# Fitting a minibinder to bacteriohemerythrin

How does a binder cover a surface where acidic side chains sit among hydrophobic ones? Burying nonpolar groups is favorable, but a carboxylate stripped of water needs a new polar partner. This largely helical site on bacteriohemerythrin from Desulfuromonadia poses that problem for a 71-residue minibinder.

Target sequence: MPIIEWDKKFELGMQPFDEHHKHLVSLLNEVYDDFAGGSDREALGIVLDMLIDYAMNHFAAEELRMGLHEYPQFRQHCEEHDKFYRRIVEIQNNFHMGKGDLSLEVMNFLGSWLSEHILKSDADYGRFAVGLPPVAG

Starting binder: MPEKTRNERLLDILLEVLERTEFRERYQEERLARSGGKNRYAAYNLFKSAQTVEKAREAIAEYRRLVAEEQ

Predicted starting complex, target first:
């Protein structure tokens, strides 16, 4: 069972962010499948890195567009990205340095965070952006 | 304390976005270096991040010009 079941409610009507969100969910489900299936540590680390790096690229693109659109909750949204960044950098570093393994608790945190961030915070930006001209990129 | 214009506020925000993006890039570059460059997916993601940096720099240059035109 995937840790996040993709559903139409995740589609916010904002390209390319809807595509980014779908890919993030897919990557997270892949990390979970590898974790639960007992993949070797190197393979699991690669997929974990893919998820985290893709998330950082996504955050950067979002922050740029939100800034250009003068989104009123820009700073609050960036704070959510910062909190996730600090936690995930710690998880990633500990994993690669052999100081910690992924756990069900970590996987549930990642799933809950991503789902709630998309459905609440990104959805709020989507509602603000309705009727604004598309921003290149 | 004079109020900032809209263009000055946008310039400030764009500079913040650039700084935030470059900070996260520095972490990813350090991690890639530790791996001896073996993670090709990390290199691809740094390339995609560079596209956002380029767009931010273009916008910053435009807003610097607009601010200069204001005074």
């Amino acid at each position: 069972m995937p840790i996040i079941e993709w559903d139409k409610k995740f589609e916010l009507g904002m390209q390319p962010f809807d595509e980014h969100h779908k890919h993030l969910v897919s990557l997270l489900n892949e990390v979970y499948d590898d974790f639960a299936g007992g993949s070797d540590r190197e393979a699991l680390g690669i997929v974990l890195d893919m998820l985290i790096d893709y998330a950082m690229n996504h955050f950067a693109a979002e922050e740029l567009r939100m800034g250009l659109h003068e989104y009123p909750q820009f700073r609050q949204h960036c704070e959510e990205h910062d909190k996730f960044y600090r936690r995930i950098v710690e998880i990633q570093n500990n994993f690669h340095m052999g100081k910690g393994d992924l756990s069900l608790e970590v996987m549930n945190f990642l799933g809950s965070w991503l789902s709630e961030h998309i459905l609440k915070s990104d959805a709020d930006y989507g509602r603000f952006a309705v009727g604004l001209p598309p921003v290149a990129g | 304390m004079p109020e900032k214009t809209r263009n000055e506020r946008l310039l400030d925000i764009l500079l913040e976005v650039l700084e935030r993006t470059e900070f996260r890039e520095r972490y990813q570059e350090e991690r890639l270096a530790r791996s001896g460059g073996k993670n090709r997916y990390a290199a691809y993601n740094l390339f995609k991040s560079a596209q956002t940096v380029e767009k931010a720099r273009e916008a910053i240059a435009e807003y610097r010009r607009l601010v200069a035109e204001e005074q």

All structures and binding effects here are computed predictions, not experimental findings. Mutations are made on the working design, the best binder so far. Residues belong to the binder unless identified as the target's.

## R6N and R24M

Q: How do R6N and R24M affect the bound state?

A: It is predicted to be greatly destabilized. In the working design, these helix 1 arginines form salt bridges, R6 with target E70 and R24 with target E63. Removing both charges may explain the loss, but the variant cannot be placed reliably.

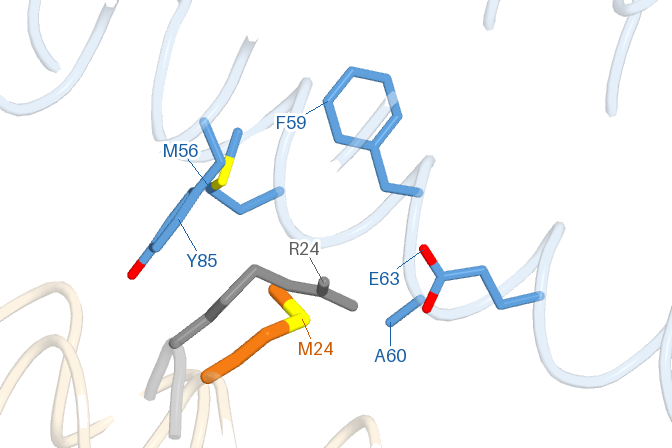
R24M near target M56, E63 and Y85, with the old side chain gray, the new orange and target residues blue. These views use one predicted model apiece and draw its polar contacts as dashes; the text follows the consensus of the predictions, so the two can differ.

## S49V

Q: Should S49V go into affinity maturation?

A: Yes; it boosts predicted binding and joins the working design. Both side chains only graze target N57, and Q28 loses its hydrogen bond to target D53, so the contacts offer no clear explanation, although Y27 now reaches target M56.

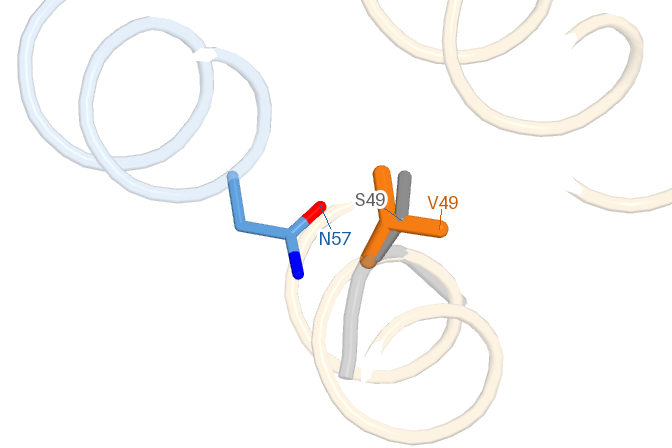
S49V beside target N57.

## T21L and R31H

Q: Does the T21L, R31H variant bind more tightly than the working design?

A: No, it is predicted to bind far less tightly. Position 21 still rests on target A60, but H31 trades arginine's salt bridges with target D49 and D53 for contact with target Q92. Shorter, mostly neutral histidine probably suits that acidic pair poorly.

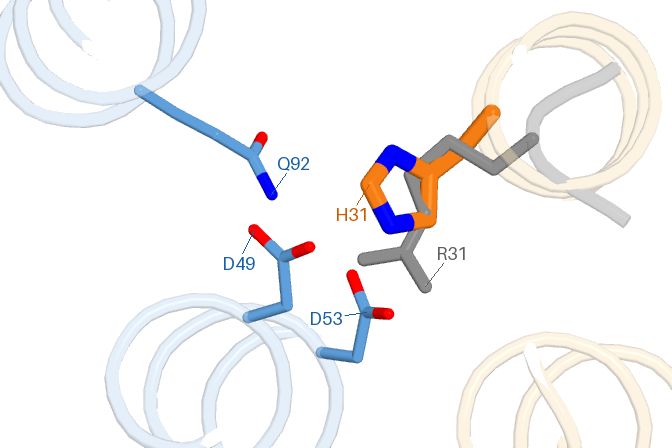
R31H with target D49, D53 and Q92.

## R24Y and Q28N

Q: Following R24Y and Q28N, how does the binder compare with the working design?

A: It binds better in the model, and both mutations carry forward. Y24 replaces the salt bridge to target E63 with a hydrogen bond and spreads across target M56, F59 and A60. N28 gives up glutamine's hydrogen bond to target N57. Broader packing may help, but neither mutation is tested alone.

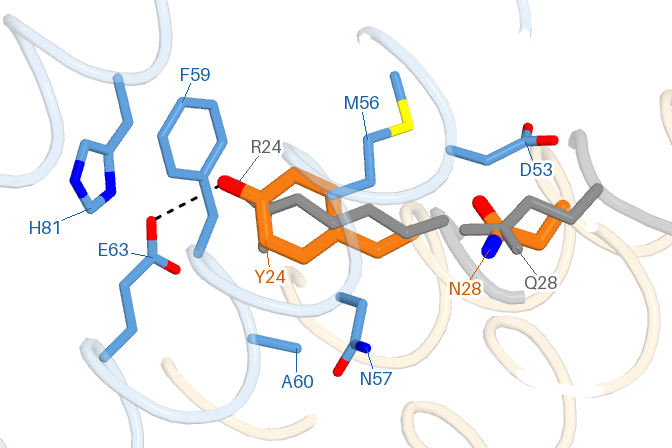
R24Y and Q28N among target D53, M56, N57, F59 and E63.

## E16W and Y27W

Q: Is E16W with Y27W beneficial, detrimental or neutral?

A: Strongly detrimental, by prediction. The pair removes E16's salt bridge to target R75 and the tyrosine that hydrogen-bonds to target Q92. No dependable bound structure emerges to show where the bulky indoles go.

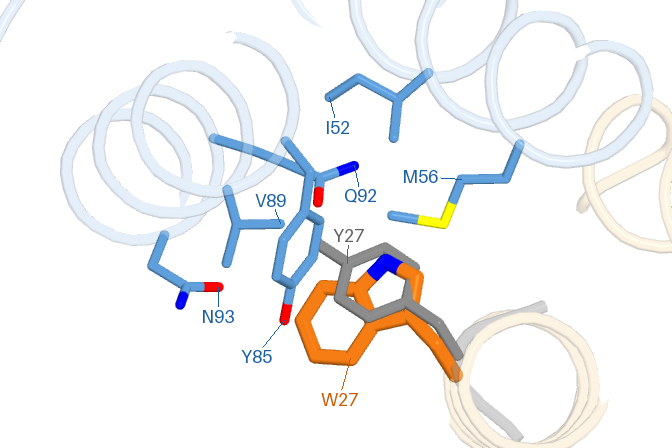
Y27W laid onto the earlier pose, near target M56, V89 and Q92.

## Y27F and N45I

Q: Rate Y27F with N45I: helps, hurts or neutral?

A: It hurts predicted binding badly, leaving the binder's placement uncertain. Y27 hydrogen-bonds to target Q92, and N45, on helix 2, to target N57. Neither nonpolar replacement can do so, a plausible cause.

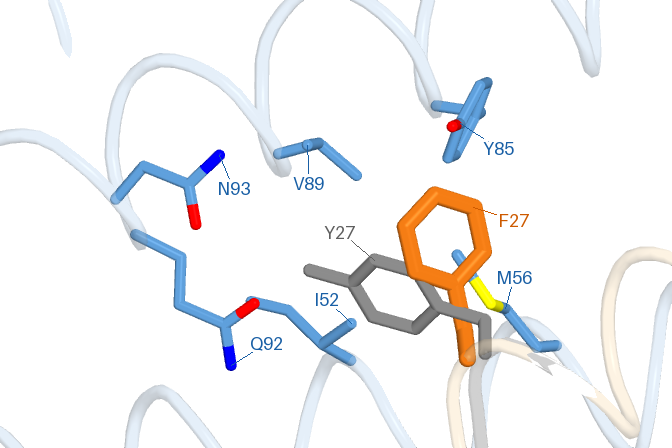
Y27F laid onto the earlier pose, near target M56, V89 and Q92.

## N45Y and K55W

Q: What do N45Y and K55W do to the bound state?

A: They sharply destabilize it in the model. N45 nestles against target D53, Y54 and N57, while K55 lies on target L64. Large rings might crowd this face of helix 2, though no reliable structure confirms it.

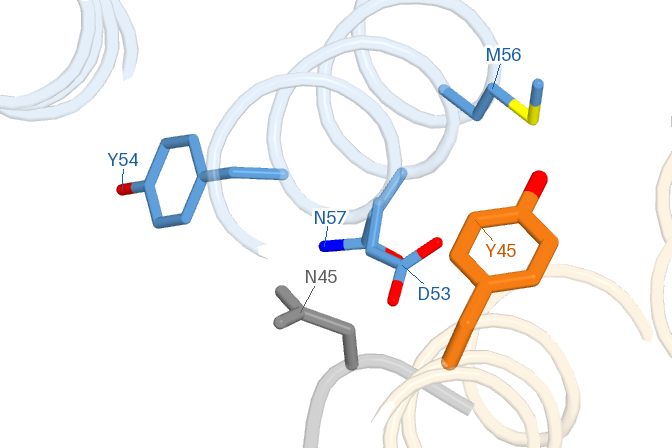
N45Y with target D53, Y54 and N57.

## R20Y and N28R

Q: Do R20Y and N28R belong in affinity maturation?

A: No; they are expected to undermine binding severely, and the new contacts are unresolved. R20 forms salt bridges with target E63 and D82 and hydrogen-bonds to the backbone of target C78. N28 hardly reaches the target, making the loss of R20 the likelier cause.

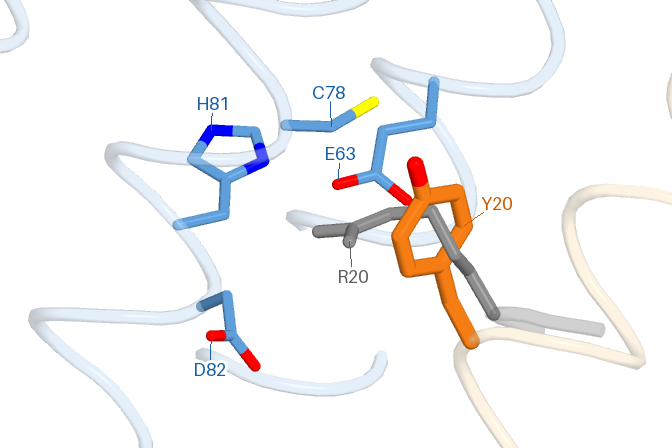
R20Y with target E63, C78 and D82.

## R20P and Y41F

Q: Do R20P and Y41F tighten binding?

A: No, predicted binding is much weaker, and the binder sits differently. P20 meets target L68, while F41 occupies the patch around target F59, abandoning Y41's hydrogen bond to target H23. Proline removes R20's charge and may also distort helix 1.

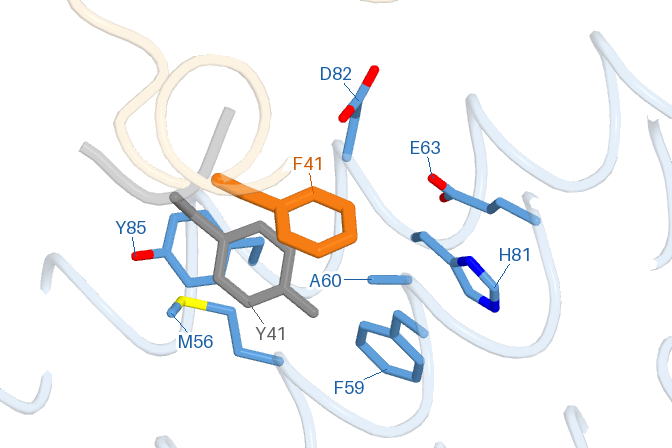
Y41F near target M56, F59 and Y85, with the old binder laid onto the new pose.

## Y24R and Y63T

Q: After Y24R and Y63T, how does binding compare?

A: It is predicted to be better, and this becomes the working design. R24 regains its salt bridge to target E63 while retaining contact with target M56, F59 and A60. N28 now hydrogen-bonds to the backbone of target D53. Binder position 63 has no lasting target contact either way, yet could contribute indirectly.

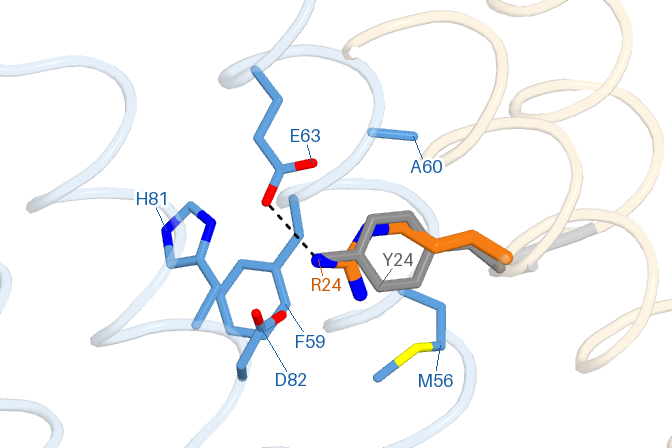
Y24R with target M56, F59, A60 and E63.

## E16R and R20K

Q: Which label fits E16R with R20K: beneficial, detrimental or neutral?

A: Detrimental, with a large computed loss. R16 cannot replace glutamate's salt bridge to target R75. K20 still pairs with target E63 and D82 but loses the backbone hydrogen bond to target C78, suggesting that lysine only partly imitates arginine.

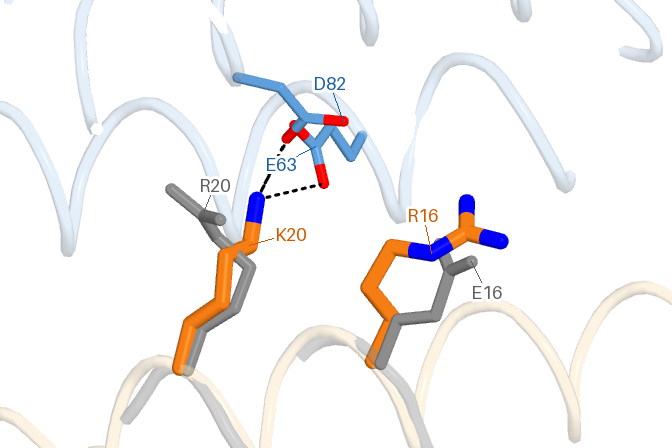
R20K and E16R, with target E63 and D82 drawn and the old binder laid onto the new pose.

## F23Y and Y41L

Q: Does F23Y with Y41L help, hurt or change nothing?

A: It hurts modelled binding. Y23 adds a hydrogen bond to target Y85, but L41 keeps only target M50, losing tyrosine's hydrogen bond to target H23 and packing against target D53 and Y54. Those losses probably outweigh the gain.

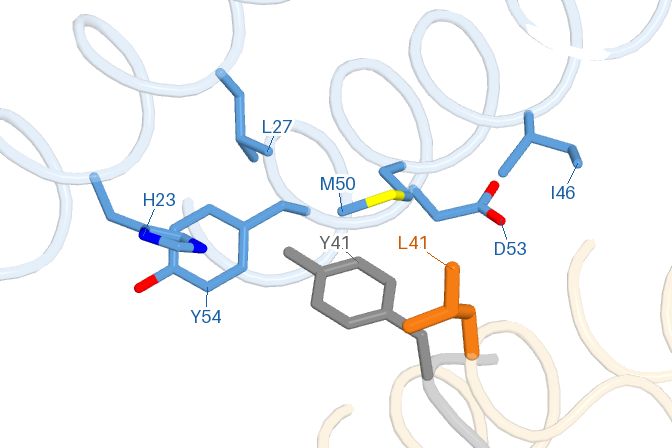
Y41L with target H23, M50, D53 and Y54.

## N45Y and A56F

Q: How does the bound state respond to N45Y and A56F?

A: The prediction is heavy destabilization, with no trustworthy binding geometry. A56 only brushes target L64, whereas N45 hydrogen-bonds to target N57. Suspicion falls on N45Y again, although a second bulky mutation clouds the comparison.

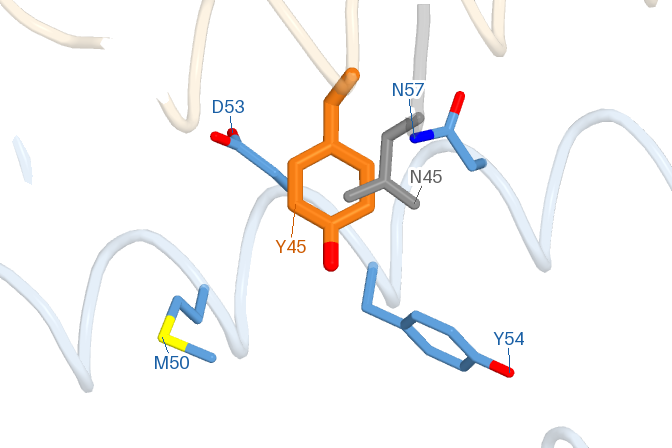
N45Y near target M50, D53, Y54 and N57.

## F23R and R24Y

Q: Should F23R and R24Y enter affinity maturation?

A: Optional; predicted binding is about the same, so the working design stays. R23 swaps packing on target Y85 for a salt bridge to target D82. Y24 covers target Y85 and hydrogen-bonds to target E63, so the exchanges may balance.

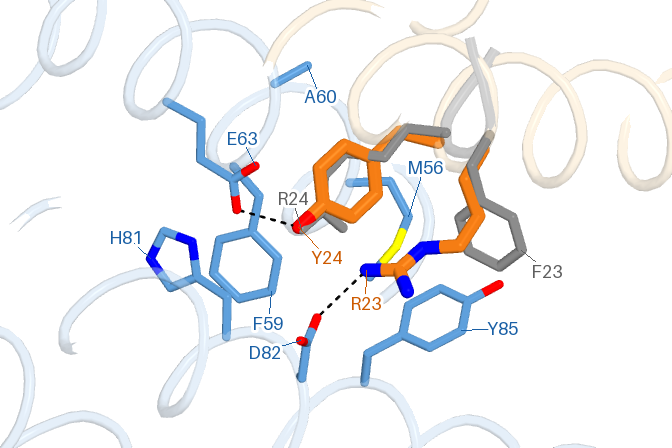
R24Y and F23R with target F59, E63, D82 and Y85.

## P2A and R24Y

Q: Does the design with P2A and R24Y bind more tightly?

A: No, about as tightly in the model, and neither is kept. Position 2, in a loop, makes no persistent target contact. Y24 covers the same target patch as R24 and hydrogen-bonds to target E63, suggesting that either residue serves.

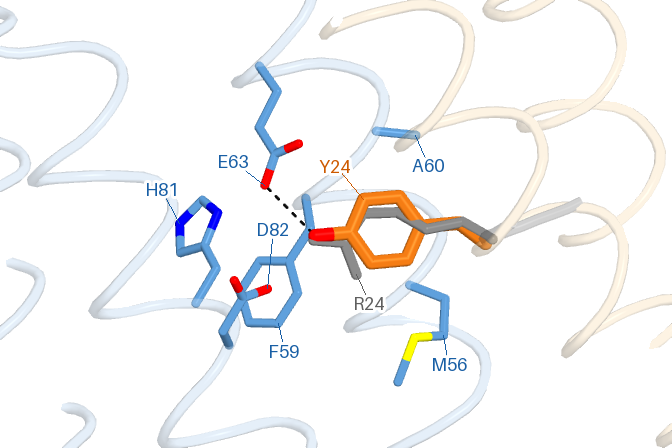
R24Y with target M56, F59, A60 and E63.

## N45K and T52I

Q: With N45K and T52I, how does the binder compare?

A: It is predicted to bind far worse. I52 adds target A61 to threonine's contacts, but K45 loses the hydrogen bond to target N57 and only skims the surface. R24 also slips off target F59 and A60. The added packing apparently cannot compensate.

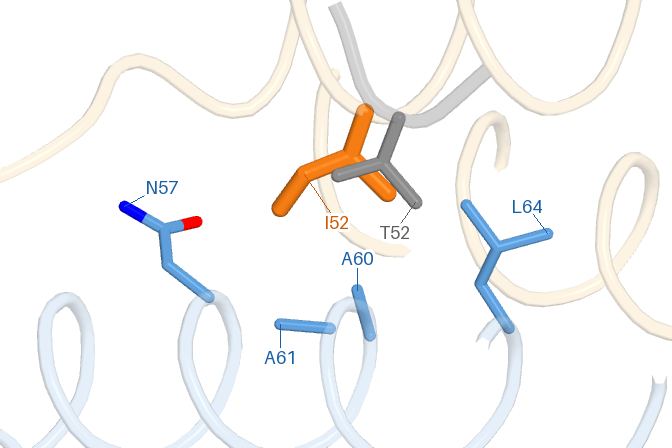
T52I with target A60, A61 and L64.

## I13T

Q: Is I13T beneficial, detrimental or neutral?

A: Neutral by prediction, so I13 stays. Threonine, also branched at its beta carbon, lies against the same target residues, G67 and F74. Shape may matter more than hydrophobicity at this helix 1 position.

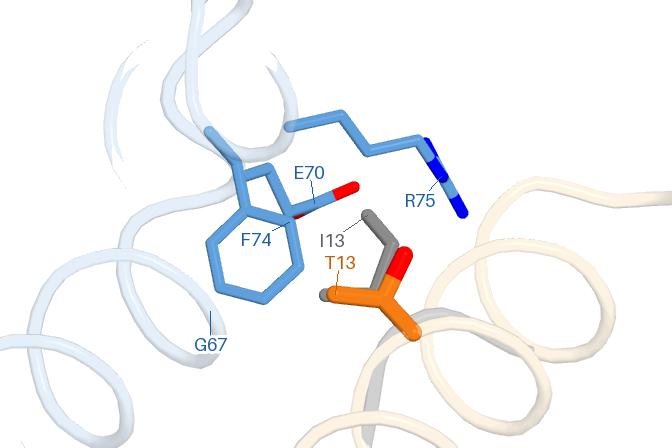
I13T beside target G67 and F74.

## R6E and L14V

Q: Rate R6E with L14V: helps, hurts or neutral?

A: It hurts computed binding greatly. E6 replaces a salt bridge to target E70 with a like charge, and the shorter V14 scarcely reaches leucine's partner, target L68. Repulsion and looser packing probably both contribute.

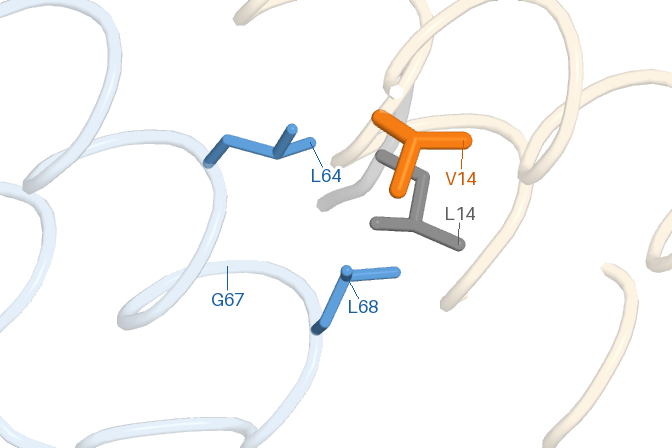
L14V with target L64, G67 and L68.

## What this target wants

The best design carries S49V, Q28N and Y63T, with position 24 back to arginine. Its predicted binding is far better than the start's, and its interface is modelled with confidence.

Final binder: MPEKTRNERLLDILLEVLERTEFRERYNEERLARSGGKNRYAAYNLFKVAQTVEKAREAIAETRRLVAEEQ

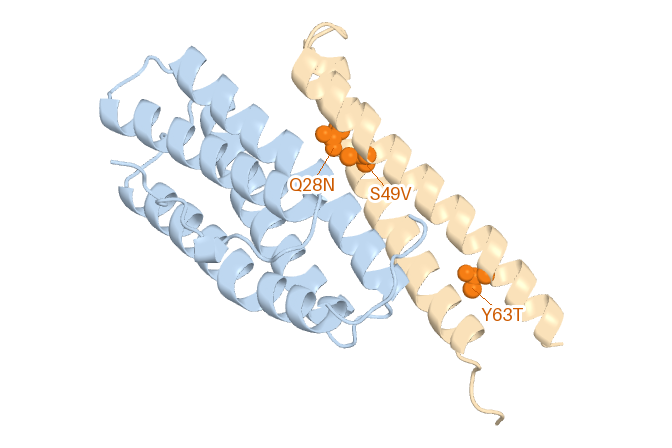
The final complex, with the target pale blue, the binder pale orange and side chains that differ from the start as orange spheres.

Along helix 1, the predictions favor arginines facing acids: R6 at target E70, R20 at target E63 and D82, and R31 at target D49 and D53. E16 supplies the opposite pairing with target R75. Position 24 accepts arginine or tyrosine, each combining packing with a polar bond to target E63. L14 provides nonpolar reach, Y27 packs and hydrogen-bonds, and position 13 tolerates threonine.

On helix 2, they favor valine over serine at 49, and side chains that both pack and hydrogen-bond at Y41 and N45, facing target H23 and N57 respectively.

The predictions argue against reversing paired charges, replacing R20 or N45, and stripping the hydroxyls from Y27 or Y41. Because most mutations come in pairs, these preferences for individual positions remain inferences.